# A nanobody against glycosyl-4,4'-diaponeurosporenoate acyltransferase

The starting design is a nanobody (VHH) that sits across helices and loops of a bacterial glycosyl-4,4'-diaponeurosporenoate acyltransferase. Nothing here is measured: structures and binding effects alike are computational predictions.

Target sequence: MFSPESLVKWYFTPKPFEKDGKVYEQLGIKHLEKLVVMIGTHFNSTHYFLKDFSISSLTHYEMNTRFFESTHLKGFGALVVAAVIVSPLTREGAAIAIAGAGMNLALVALQRYNRSRIYSIYDRKGLDH

Starting design: QVKLQESGGGLVQPGGSLRLSCASSVPVDEIFAMGWYRQAPGKQRELVAGIQDNGAATYADSVKGRFTISRDDAKNTVFLQMNSLTTEDTAVYYCNALDSNPNGDPEYWGQGTQVTVSS

Numbering runs sequentially along each chain and follows no antibody scheme. The binder's CDR2 and framework meet the target loop around Phe53, whose ring lies among binder Ala33, Tyr37, Asn96 and Leu98. CDR2 also reaches the target's charged Lys30, Glu33 and Arg117, while CDR3 runs along the helix bearing target Ile121, Arg124 and Lys125. Each design is compared with the baseline, the best design up to that point.

## 1. N54M

Modeling suggests that, upon N54M, the binder loses affinity for the target. Asn54 in CDR2 hydrogen-bonds to target Glu33 and rests against it and Val37. Methionine still touches both but cannot donate the hydrogen bond, which probably accounts for the loss. Asparagine stays.

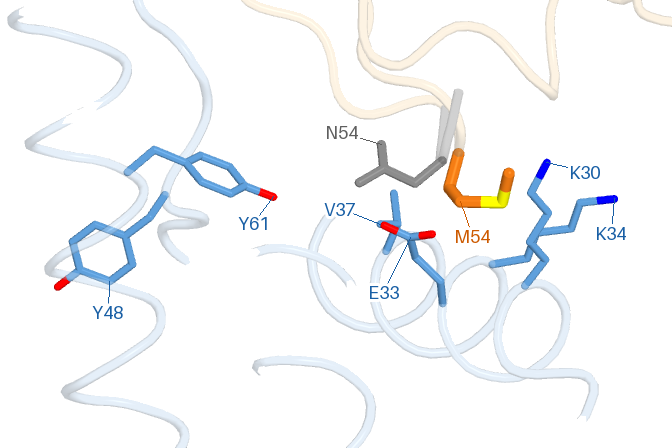
N54M near target Glu33 and Val37, with the old side chain gray, the new one orange and target residues blue. The close-ups each come from a single predicted structure, whose polar contacts are dashed; the text follows the consensus of the predictions, so the two can differ.

## 2. D53V+D99F

Relative to the baseline, D53V+D99F lowers predicted affinity. Asp53 in CDR2 forms salt bridges with target Lys30 and Arg117, whereas valine only grazes Arg117. In CDR3, position 99 trades a marginal contact with target Ile121 for a backbone hydrogen bond to Arg124. Binder Asp29 also loses its backbone bond to target Lys30. The missing salt bridges are a plausible cause, but neither edit is tested alone, and both are dropped.

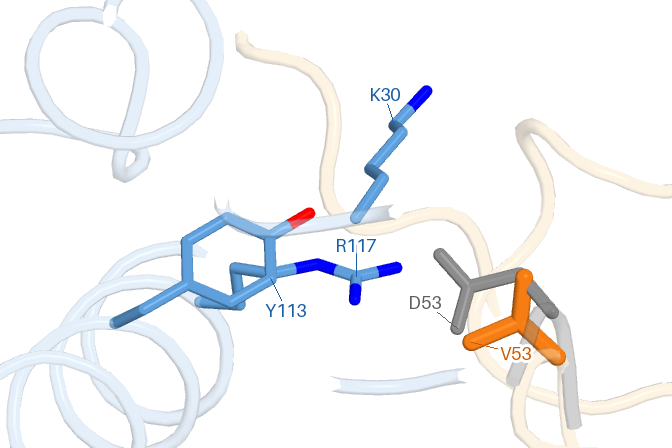
D53V with target Lys30, Tyr113 and Arg117.

## 3. D105E

The D105E variant shows better predicted binding. Asp105 in CDR3 has no lasting contact with the target, while Glu105 hydrogen-bonds through its backbone to target Arg124. Since the charge is the same and no salt bridge appears, the longer side chain may help by letting the loop settle against the arginine. This design becomes the baseline.

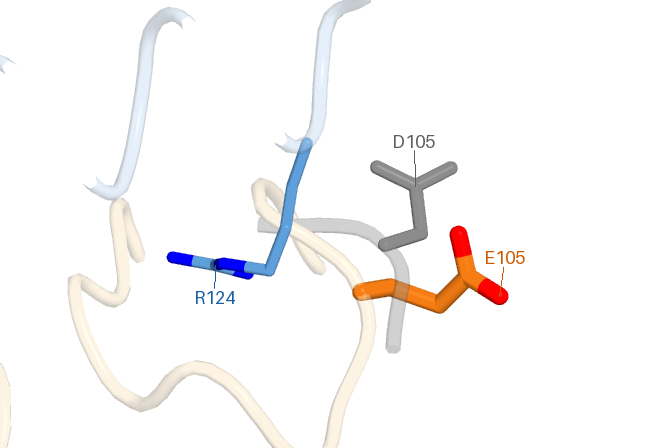
D105E with target Arg124.

## 4. L98W

Modeling suggests that L98W costs the binder a great deal of affinity. Leu98 in CDR3 lies among target Phe53, Leu58 and Ile121, joining the loop to the helices through nonpolar contact. Tryptophan keeps target Phe53 and Leu58 and reaches Ser54 and Ile55, but leaves Ile121. The indole appears too bulky to sit where leucine does, and the edit is discarded.

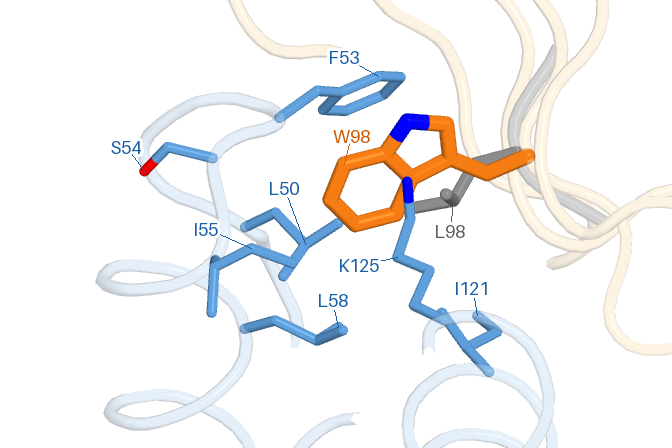
L98W among target Phe53, Ser54, Ile55, Leu58 and Ile121.

## 5. N101D

N101D keeps predicted affinity at the baseline level. This CDR3 residue hydrogen-bonds to target Arg124 through its backbone, which aspartate supplies just as asparagine does. The added negative charge forms no salt bridge with the arginine, and Asn101 stays.

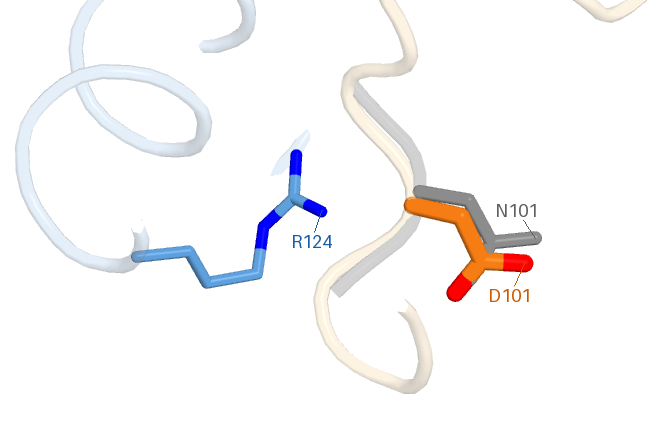
N101D with target Arg124.

## 6. Q52I

The Q52I variant shows poorer computed binding. Gln52 in CDR2 both leans on target Leu50 and hydrogen-bonds to its backbone. Isoleucine preserves only the nonpolar contact, and binder Leu98 loses touch with target Leu58. An exposed loop backbone offers polar groups even where its side chains are greasy, which likely favors the amide. Glutamine is retained.

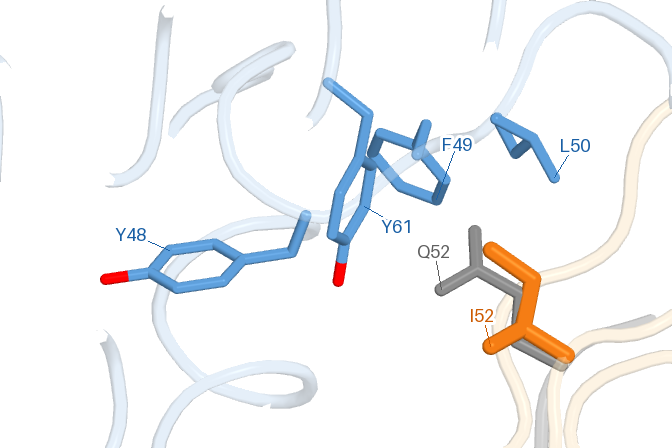
Q52I with target Tyr48, Phe49, Leu50 and Tyr61.

## 7. A57L

Upon A57L, the binder is predicted to gain affinity. Ala57 in CDR2 makes no consistent contact, and leucine itself only brushes target Phe49. Other residues gain more: binder Gln52 adds a hydrogen bond to the backbone of target Tyr48 and a contact with Phe49, and framework Leu47 reaches target Phe53. The benefit may therefore be indirect, through a closer seating on the target loop. A57L joins D105E in the baseline.

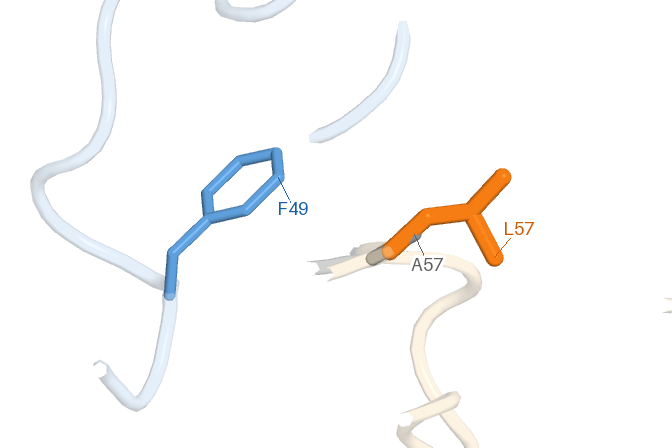
A57L with target Phe49.

## 8. N101D

On the baseline that now carries Leu57, N101D leaves predicted affinity about where it is. The backbone hydrogen bond to target Arg124 again survives. This time the new carboxylate lies near target Asp20, a pairing of like charges that brings no evident penalty. The edit is not adopted.

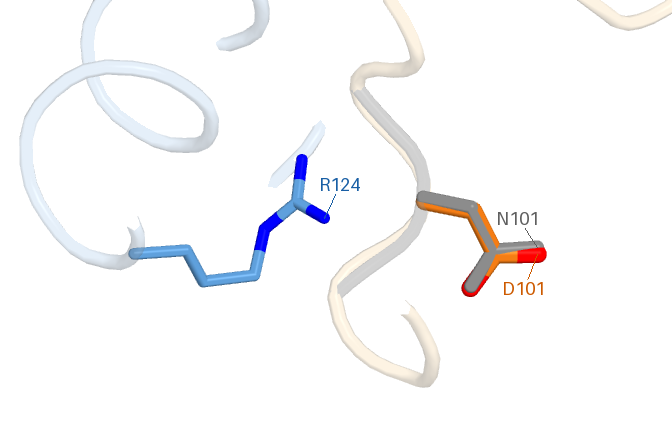
N101D beside target Arg124.

## 9. S100A

The S100A variant shows essentially unchanged predicted binding. Like serine, alanine at this CDR3 position lies against target Arg117 and Ile121 and uses its backbone to hydrogen-bond to Ser120 and Arg124 of the same helix. The hydroxyl seems dispensable in this setting, but its removal gains nothing, so Ser100 stays.

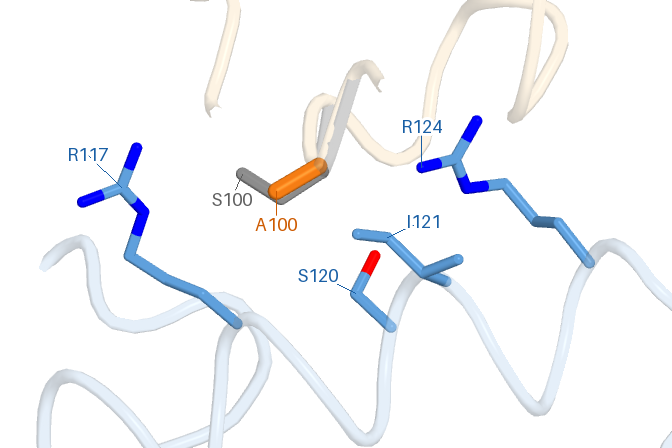
S100A with target Arg117, Ser120, Ile121 and Arg124.

## 10. T58S

Modeling suggests that the binder retains its affinity upon T58S. Thr58 in CDR2 hydrogen-bonds to the backbone of target Leu50 and touches Lys51. Serine, which has the hydroxyl without the methyl group, keeps the bond and gives up the lysine contact, implying that the latter is worth little. The baseline keeps threonine.

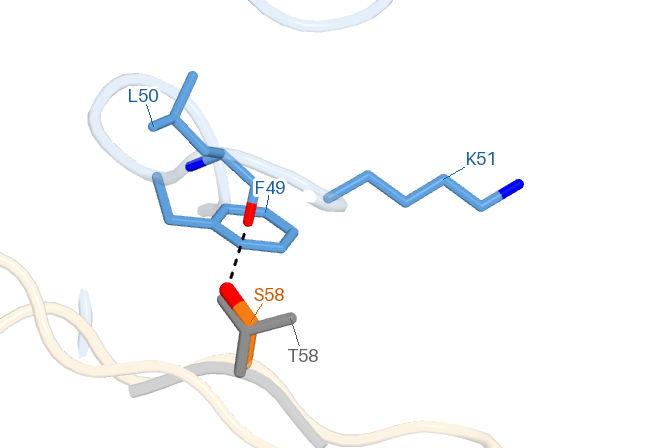
T58S with target Phe49, Leu50 and Lys51.

## 11. I31V+F32L

Against the baseline, I31V+F32L raises predicted affinity. In CDR1, Ile31 has no stable contact, and valine only skims target Arg117. Binder Phe32 touches target Leu50, Arg117 and Ile121, of which leucine keeps just Arg117, and binder Thr58 loses its contact with target Lys51. These thinner contacts do not explain the gain, and neither edit can be credited alone. Both enter the baseline.

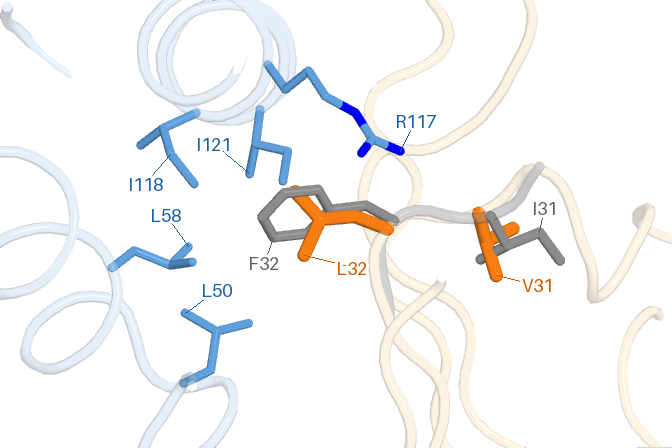
I31V+F32L with target Leu50, Arg117 and Ile121.

## 12. P106F

The P106F variant shows poorer modeled binding. Pro106 in CDR3 nestles against target Ile121, Arg124 and Lys125. Phenylalanine loses Ile121, and the neighboring binder Glu107 loses its salt bridge to target Lys125. Proline's ring restricts the backbone and may hold this stretch in a shape that serves both interactions. Proline stays.

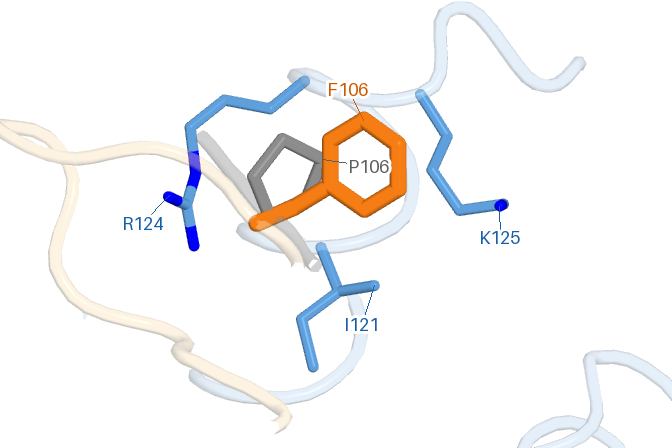
P106F with target Ile121, Arg124 and Lys125.

## 13. G55D

With G55D, the binder is expected to retain its affinity. Gly55 in CDR2 is only just within reach of target Val37. Aspartate instead lies against target Lys34 without forming a salt bridge. The position apparently has room for this side chain but draws no benefit from it, and the edit is left out.

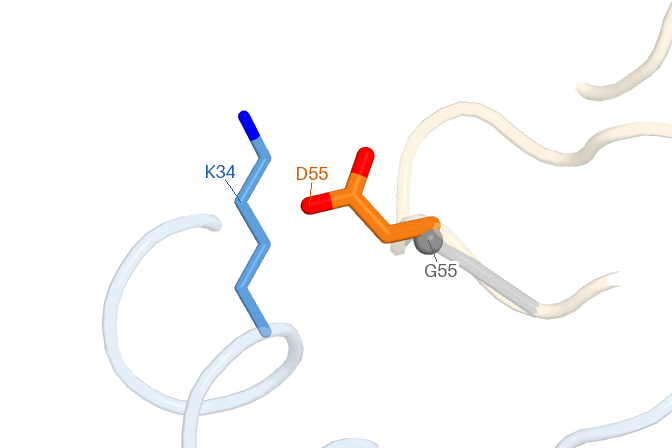
G55D with target Lys34.

## 14. A33P

A33P lowers predicted affinity far below the baseline. Ala33 in CDR1 sits against target Phe53. With proline there, the binder cannot be placed reliably on the target, so no new contacts can be described. Proline removes a backbone NH and constrains the chain, which could distort the site that receives the target's ring, though this is conjecture. Alanine stays.

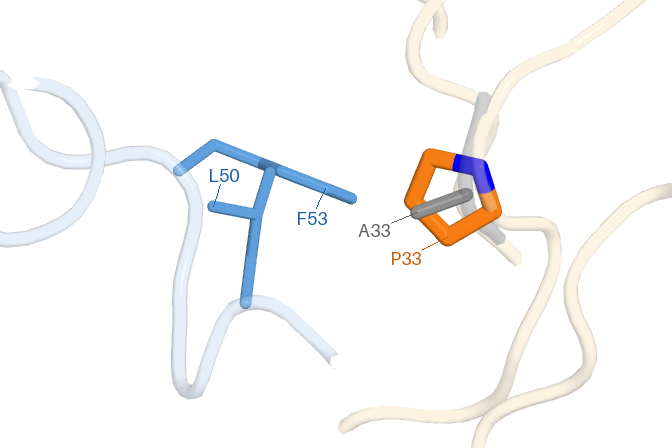
A33P with target Leu50 and Phe53.

## 15. D29Q

The D29Q variant shows about the same predicted binding. Although Asp29 in CDR1 makes a backbone hydrogen bond to target Lys30 in the starting design, it has only a glancing contact with that lysine in the current baseline. Glutamine behaves likewise, suggesting that charge matters little here. The edit is not kept.

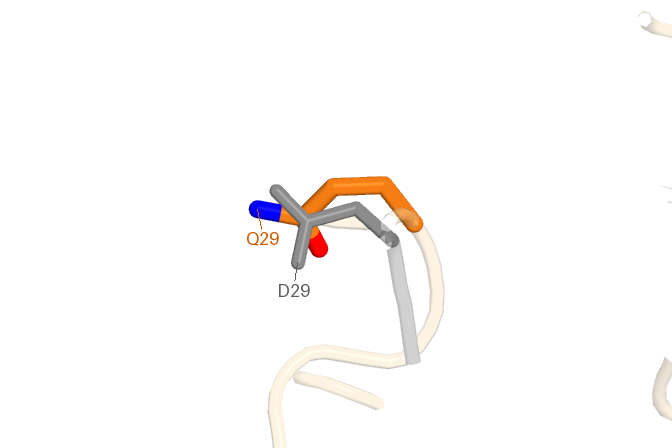
D29Q, with no target residue near enough to be drawn.

## 16. T58N+E105Q

Modeling suggests that the binder loses affinity upon T58N+E105Q. Binder Asn58 keeps the hydrogen bond to the backbone of target Leu50 and also touches target Lys51 and bonds to its backbone. Binder Gln105 keeps its own backbone bond to target Arg124. However, framework Leu47 parts from target Phe53, and CDR3 loses a negative charge near a basic helix. Either change might outweigh the added bond, but the edits cannot be separated, and neither is kept.

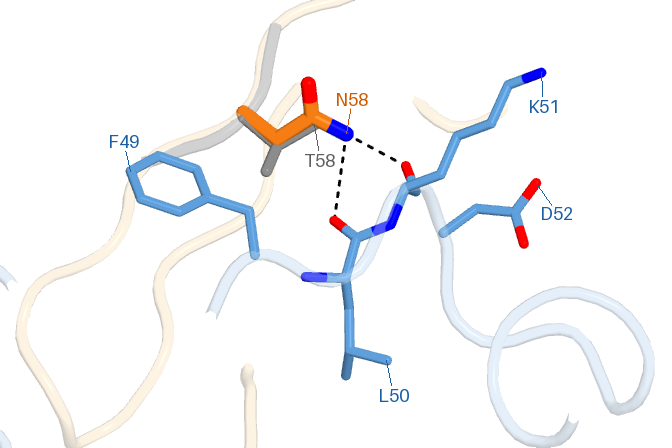
T58N with target Phe49, Leu50, Lys51 and Asp52.

## The final design

The best design carries I31V+F32L+A57L+D105E. It is predicted to bind far better than the starting design, and its interface is modeled with confidence.

Final sequence: QVKLQESGGGLVQPGGSLRLSCASSVPVDEVLAMGWYRQAPGKQRELVAGIQDNGALTYADSVKGRFTISRDDAKNTVFLQMNSLTTEDTAVYYCNALDSNPNGEPEYWGQGTQVTVSS

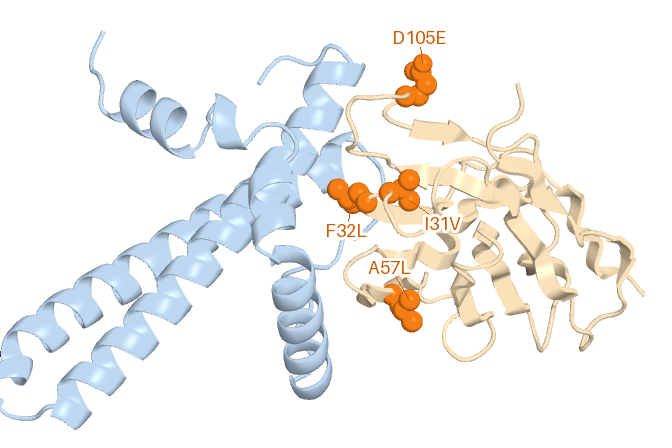
The final complex, with the target pale blue, the binder pale orange and the side chains that differ from the start as orange spheres.

## What this target wants from a binder

Around target Phe53, the predictions favor a close, largely nonpolar fit, with a small alanine at binder position 33 and leucine at 98, supported by Tyr37, Leu47 and Asn96.

In CDR2 they favor polar side chains with specific partners. Binder Gln52 and a hydroxyl at 58 bond to the target loop's backbone, and Asn54 bonds to target Glu33. Binder Asp53 pairs with target Lys30 and Arg117, though its contribution is never isolated. Leucine is preferred to alanine at binder position 57, and the smaller Val31 and Leu32 are favored as a pair in CDR1.

Along the target's basic helix, the shape of CDR3 appears to count most. Its backbone engages target Arg124, with glutamate preferred to aspartate at 105, proline at 106, and Glu107 paired with target Lys125. Binder positions 29, 55, 100 and 101 tolerate the edits tried, without benefit.

The predictions argue most strongly against proline at 33 and tryptophan at 98. They also disfavor phenylalanine at 106 and the exchange of CDR2's hydrogen-bonding amides for nonpolar side chains. Added contacts alone are no assurance of better predicted binding.